Client: The target is a type II toxin-antitoxin system RelE/ParE family toxin from Pseudomonadota.

Target sequence: MIFIETPIFTEDVKELLSDEEYAEFQEYLADNPLAGDVIQQTGGLRKVRWSFQGKGKRGSVRIIYYYVTPASQIRLLLIYKKVFKMI

Starting antibody Fv: VH: EVQLLESGGGLVQPGGSLRLSCAASGFTFSNYRMSWVRQAPGKGLEWVSSIHSSIDNTYYADSVKGRFTISRDNSKNTLYLQMNSLRAEDTAVYYCARHIIINDVNTAGMDVWGQGTTVTVSS VL: QAVLTQPASLSASPGASASLTCTLRSGIKVHNRNIYWYQQKPGSPPQYLLRYSADGSKQQGSGVPSRFSGSKDASANAGILLISGLQSEDEADYYCMIRRIGVNVFGGGTKLTVL

In silico complex, binder last:
Amino acid sequence: MIFIETPIFTEDVKELLSDEEYAEFQEYLADNPLAGDVIQQTGGLRKVRWSFQGKGKRGSVRIIYYYVTPASQIRLLLIYKKVFKMI
Amino acid sequence: EVQLLESGGGLVQPGGSLRLSCAASGFTFSNYRMSWVRQAPGKGLEWVSSIHSSIDNTYYADSVKGRFTISRDNSKNTLYLQMNSLRAEDTAVYYCARHIIINDVNTAGMDVWGQGTTVTVSS
Amino acid sequence: QAVLTQPASLSASPGASASLTCTLRSGIKVHNRNIYWYQQKPGSPPQYLLRYSADGSKQQGSGVPSRFSGSKDASANAGILLISGLQSEDEADYYCMIRRIGVNVFGGGTKLTVL
Repeated sequence: MIFIETPIFTEDVKELLSDEEYAEFQEYLADNPLAGDVIQQTGGLRKVRWSFQGKGKRGSVRIIYYYVTPASQIRLLLIYKKVFKMI
Repeated sequence: EVQLLESGGGLVQPGGSLRLSCAASGFTFSNYRMSWVRQAPGKGLEWVSSIHSSIDNTYYADSVKGRFTISRDNSKNTLYLQMNSLRAEDTAVYYCARHIIINDVNTAGMDVWGQGTTVTVSS
Repeated sequence: QAVLTQPASLSASPGASASLTCTLRSGIKVHNRNIYWYQQKPGSPPQYLLRYSADGSKQQGSGVPSRFSGSKDASANAGILLISGLQSEDEADYYCMIRRIGVNVFGGGTKLTVL
């Protein structure tokens, strides 16, 4: 499986995931490329939620990607955390 | 009938070279990820190398990286393993294996295996 | 530390159940892994049994009896192959496998003896 990152994904993943956490996500997605839900009317973009197990949780991230068949490529477009407003 | 048939094994001295071949039949070879898996006498399975549908998409175990080269010729339905700088620890039965496709995804699982070809590296 | 650890041997009686474990190294979470299982009889190549996926979905190999099943034990960080209704032909070596980035890794194998 070949991973292709956008420049903004490359920058943001370094801020949101450790190298070990990102490797774990890549290993998961490489063996489960259809895990994300198809985003309607985008031509096949998918969104997957990725959460960390552990007591001091870093929360979850959302990753927007595209799976290219038959080329066996995953194109990683965006990674982000949901921002909640405080009242 | 889906078949894989390995050939090219033999006895070779340390530092020597061998080229293994795997002839595939009964399926659309170009659609499948292919692997070499080896088993030393009395030992377990060790994954050696994989090649995806794209001939430039190759992966190697650390133990063989820089010494072994996996390749494929989709026009001949054949998988290859070029083994250079052979060592005694490379002595094994070498299996050719086809990866499973589930919902148009080549998975890590391997459902079709050849009978293997034996490589012996000894002085 | 081995990436996957399997007990070297296990014995069970005909008609009983055997539970074969595949423990992942600390730092690799079984929750996030597809676990692949293979059977190998003496003098034969391995045969694919099944996959137990990260999301709990199951995929059985062609012709593999339903008495073979997969699961996980998250507290032990282990994949499990359950063989129920053991038969004499189930005596074999059993390997687990996971995908890592760029590589595949097998466990050391468990020799199952059916007495």

Consultant: All structures and outcomes here are model-based predictions, untested by experiment.

Client: I'll number each chain sequentially, with H: for heavy, L: for light and no prefix for the target. L:R100 in CDR-L3 lies against E27 and forms a salt bridge with it. Should I expect L:R100H to leave binding intact, or change it?

Consultant: The prediction is a large change for the worse. The mutant has no reliable pose, but histidine, shorter and mostly uncharged, probably cannot replace arginine's attraction to E27.

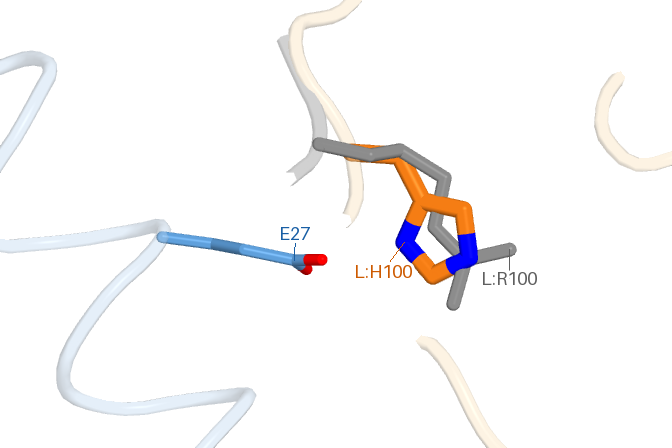
L:R100H near E27, overlaid on the parent's pose, with the old side chain gray, the new one orange and target residues blue. Throughout, dashed lines are the polar contacts of just the one model drawn; the text follows the consensus of the predictions, so the two can differ.

Client: Is L:R100K, at that same E27 contact, deleterious to binding?

Consultant: No, it is predicted to be about neutral, so the parent sequence stays. Lysine rests against E27 without the salt bridge, suggesting that positive charge matters more than that exact pairing.

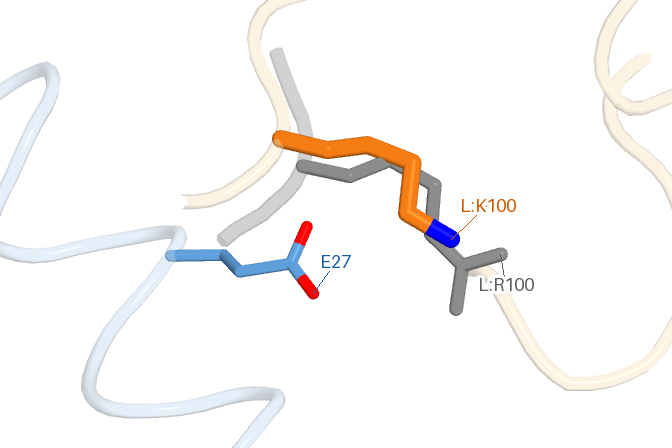
L:R100K beside target E27.

Client: H:H52 in CDR-H2 only grazes M1 and S72. True or false: the H:H52Y mutant binds less tightly than the parent sequence.

Consultant: False; it is predicted to bind more tightly and becomes the parent sequence. Tyrosine packs against both residues and hydrogen-bonds to the M1 backbone, while L:I101 gains contact with A23. The longer side chain probably spans a gap that histidine leaves open.

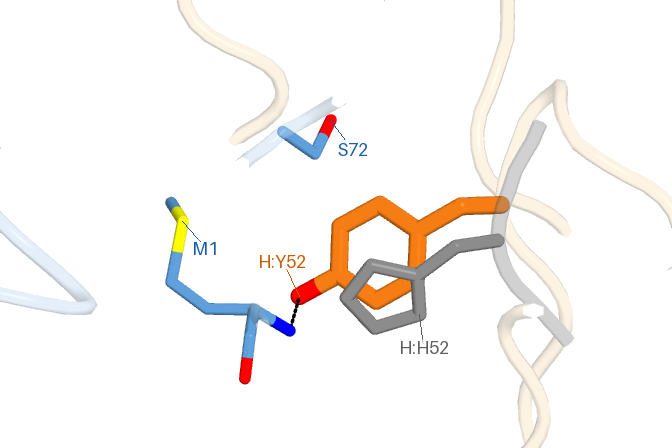
H:H52Y with target M1 and S72.

Client: L:K29 in CDR-L1 hydrogen-bonds to E24 through its own backbone. Would swapping the parent sequence for the L:K29E mutant improve our hit?

Consultant: No, it is a predicted setback. The backbone bond survives, so the likely cost is placing a negative charge near acidic E24.

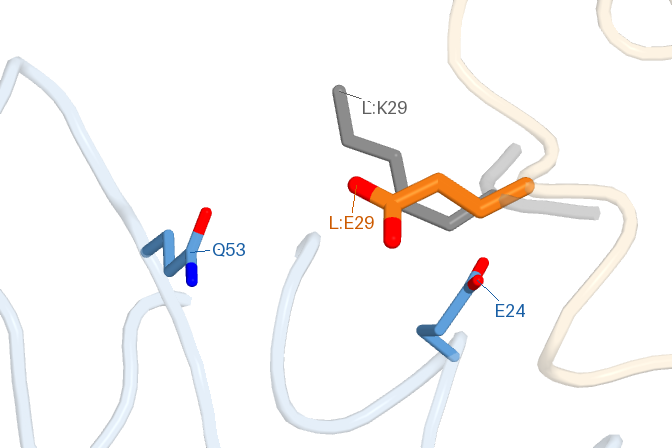
L:K29E with target E24 and Q53.

Client: Would L:K29R, at the same site, strengthen the binder's grip?

Consultant: No, modelled binding stays roughly where it was, and the mutation is not kept. Arginine forms a salt bridge with E24, but L:R33 loses its own, so the changes may cancel.

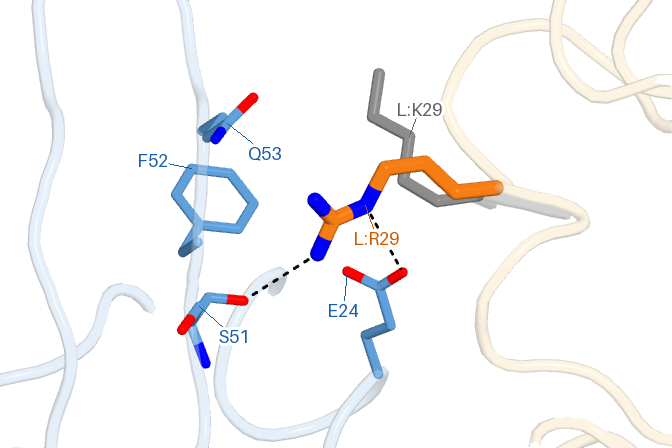
L:K29R with target E24, S51, F52 and Q53.

Client: Along CDR-L1 from L:K29 and its bond to E24, L:N32 sits against W50. Should I expect L:K29N with L:N32R to leave binding intact, or change it?

Consultant: Expect a change for the better; this mutant becomes the parent sequence. L:R32 keeps the W50 contact, forms a salt bridge with E24 and hydrogen-bonds to the S51 backbone. L:N29 hardly reaches E24, and L:R33 loses its bridge there. Arginine plausibly suits this mix of acid, aromatic ring and backbone, but the gain belongs to the pair of mutations.

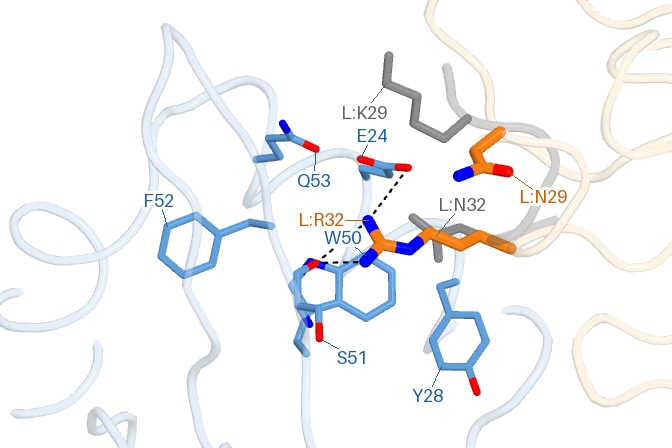
L:K29N and L:N32R with target E24, Y28, W50, S51, F52 and Q53.

Client: H:N57 in CDR-H2 rests on I2. Is H:N57M deleterious?

Consultant: Yes, it is predicted to be severely deleterious, with no dependable pose. Methionine might seem a natural partner for isoleucine, and the contacts do not explain the loss.

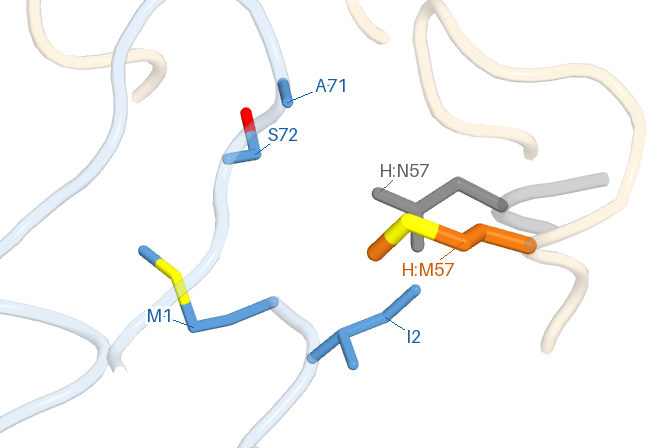
H:N57M with target M1, I2, A71 and S72.

Client: Back to L:R100 and its salt bridge with E27. True or false: the L:R100I mutant binds less tightly than the parent sequence.

Consultant: True, its predicted binding is far weaker. Isoleucine scarcely meets E27, L:R99 loses its hydrogen bond to the A30 backbone, and L:I101 loses contact with Q26. Taken with histidine and lysine, this points to a need for positive charge here.

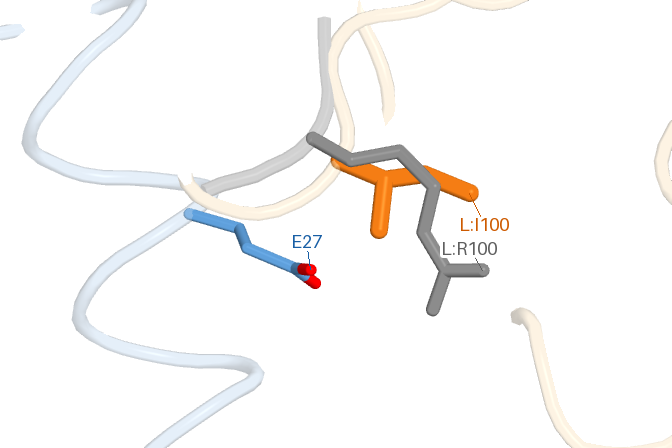
L:R100I beside target E27.

Client: L:R33 in CDR-L1 also lies against E27 and forms a salt bridge with it. Would switching to the L:R33P mutant improve our hit?

Consultant: No, the prediction is a major setback, and the pose becomes uncertain. Proline removes the charge and restricts the loop's backbone; either could be responsible.

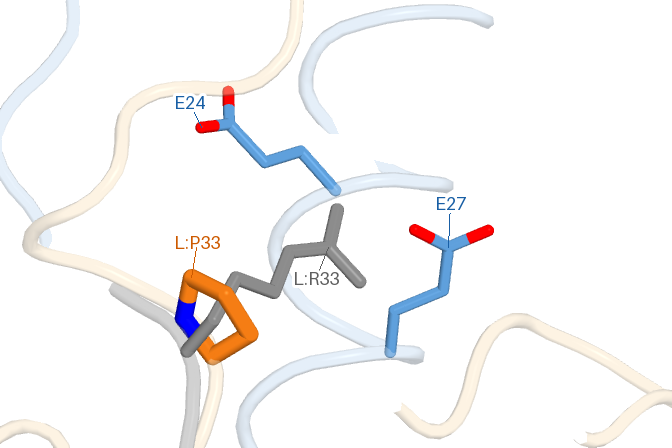
L:R33P overlaid on the parent's pose, with target E24 and E27.

Client: H:V105 in CDR-H3 nestles against P33, L34 and Y67. Would H:V105M strengthen the grip?

Consultant: No, it weakens the modelled grip. Methionine touches the same residues, so contacts alone do not explain it. Compact valine may fit this hydrophobic patch more easily than a long, flexible chain.

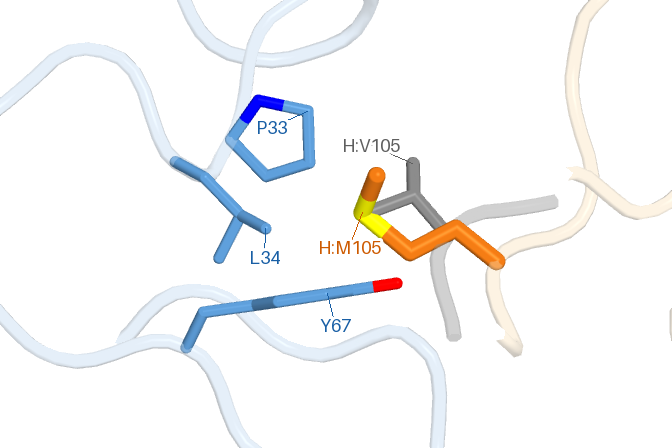
H:V105M with target P33, L34 and Y67.

Client: L:R32 engages E24, W50 and the S51 backbone. Should I expect L:R32M to leave binding intact, or change it?

Consultant: Expect a change for the worse. Methionine retains the W50 packing but loses the salt bridge and hydrogen bond, suggesting that arginine's charged tip contributes beyond its bulk.

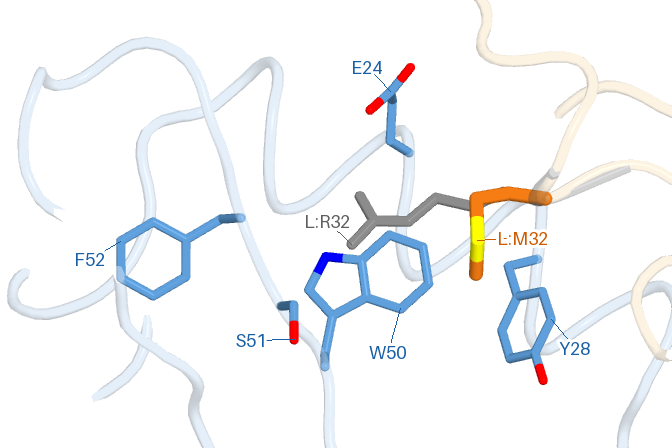
L:R32M with target E24, Y28, W50, S51 and F52.

Client: H:A108 in CDR-H3 just brushes D31. Is H:A108D deleterious?

Consultant: Yes, strongly so in the prediction. The new carboxylate sits close to D31, the pose shifts, and L:R99 loses its bond to the A30 backbone. Repulsion between the two acids is the likely cause.

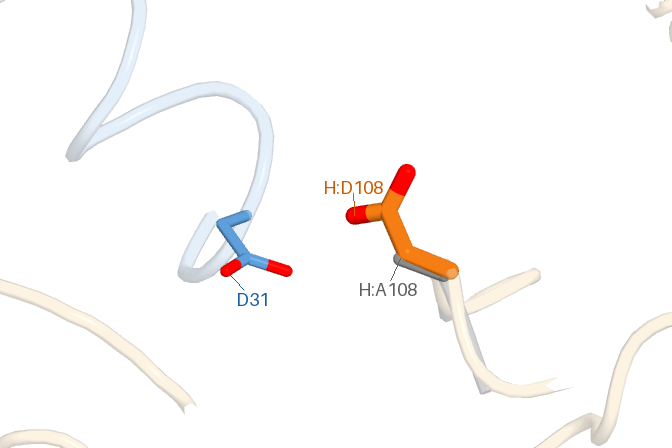
H:A108D beside target D31.

Client: L:G102 in CDR-L3 makes no consistent target contact. True or false: the L:G102F mutant binds less tightly than the parent sequence.

Consultant: False; it is computed to bind more tightly and becomes the parent sequence. Phenylalanine packs against F3 and L:R100 regains packing with E27, although L:I101 loses its backbone hydrogen bond to E27. The aromatic ring probably covers hydrophobic surface that glycine cannot reach.

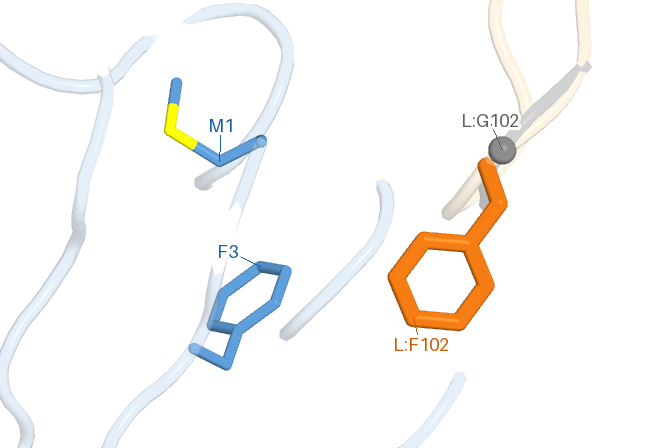
L:G102F with target M1 and F3.

Client: H:Y52 contacts M1 and S72, while L:F102 meets F3. Would a mutant combining H:Y52N and L:F102L improve our hit?

Consultant: No, it is a large predicted setback. H:N52 only skims S72 and L:L102 has no lasting contact, though H:N57 gains a hydrogen bond to the A71 backbone. Both smaller side chains seem to fall short of their partners, but their separate costs are unknown.

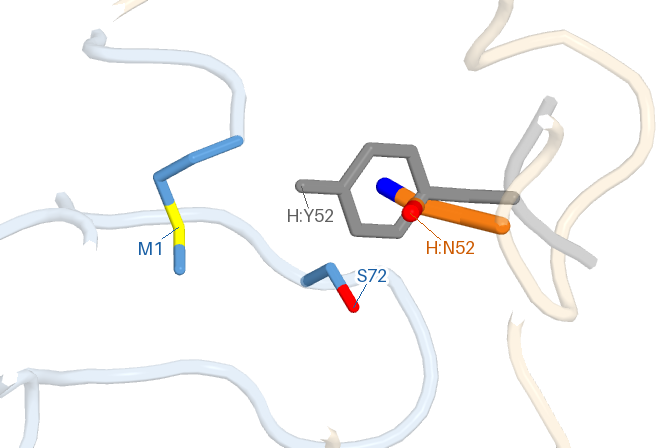
H:Y52N with target M1 and S72.

Client: H:V105 now touches P33 and L34, and L:R33 still pairs with E27. Would H:V105I plus L:R33L strengthen the grip?

Consultant: No, the predicted grip is far weaker. The pose shifts and neither new residue holds a target contact. L:N34 also loses its packing against D31, and L:R99 its bond to the A30 backbone. Lost charge near E27 and extra bulk in CDR-H3 are both plausible causes, which this mutant cannot separate.

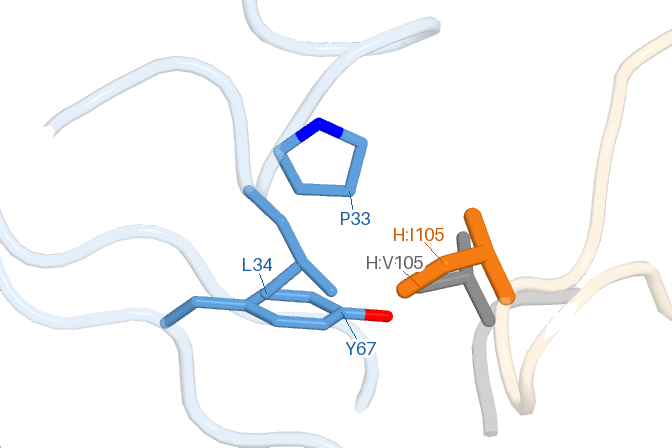
H:V105I with target P33, L34 and Y67.

Client: Which design ranks best overall?

Consultant: The one carrying H:H52Y, L:K29N, L:N32R and L:G102F. It ranks far above the start, with a confidently predicted interface.

Its sequence: VH: EVQLLESGGGLVQPGGSLRLSCAASGFTFSNYRMSWVRQAPGKGLEWVSSIYSSIDNTYYADSVKGRFTISRDNSKNTLYLQMNSLRAEDTAVYYCARHIIINDVNTAGMDVWGQGTTVTVSS VL: QAVLTQPASLSASPGASASLTCTLRSGINVHRRNIYWYQQKPGSPPQYLLRYSADGSKQQGSGVPSRFSGSKDASANAGILLISGLQSEDEADYYCMIRRIFVNVFGGGTKLTVL

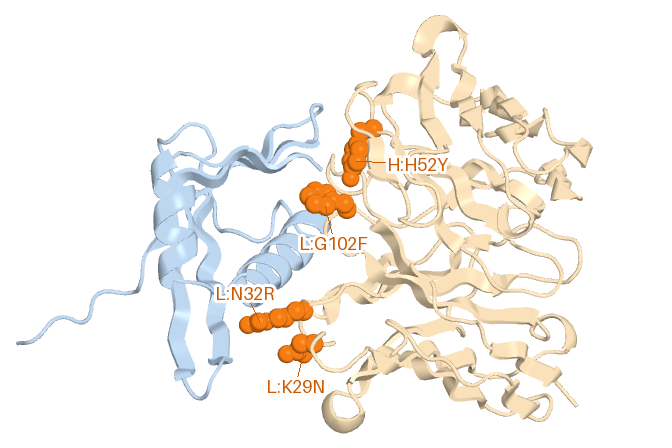
The whole final complex, with the target pale blue, the binder pale orange and side chains that differ from the start as orange spheres.

Client: What does this target want from a binder?

Consultant: The predictions favor positive charge facing its acidic helix: arginine at L:32 for E24, arginine at L:33 for E27, and arginine or lysine at L:100, also for E27. Further along that helix, L:N34 and L:Y36 hydrogen-bond to D31, while L:R99 and L:I101 add packing, though no mutant probes those positions.

They also favor large aromatics against the target's N-terminal segment, with tyrosine at H:52 for M1 and nearby S72, and phenylalanine at L:102 for F3. Asparagine is preferred at H:57 beside I2, and compact valine at H:105 beside P33 and L34.

They disfavor acidic residues at L:29 or H:108, removing the positive charges at L:32, L:33 or L:100, methionine at H:57 or H:105, and shrinking both aromatics together.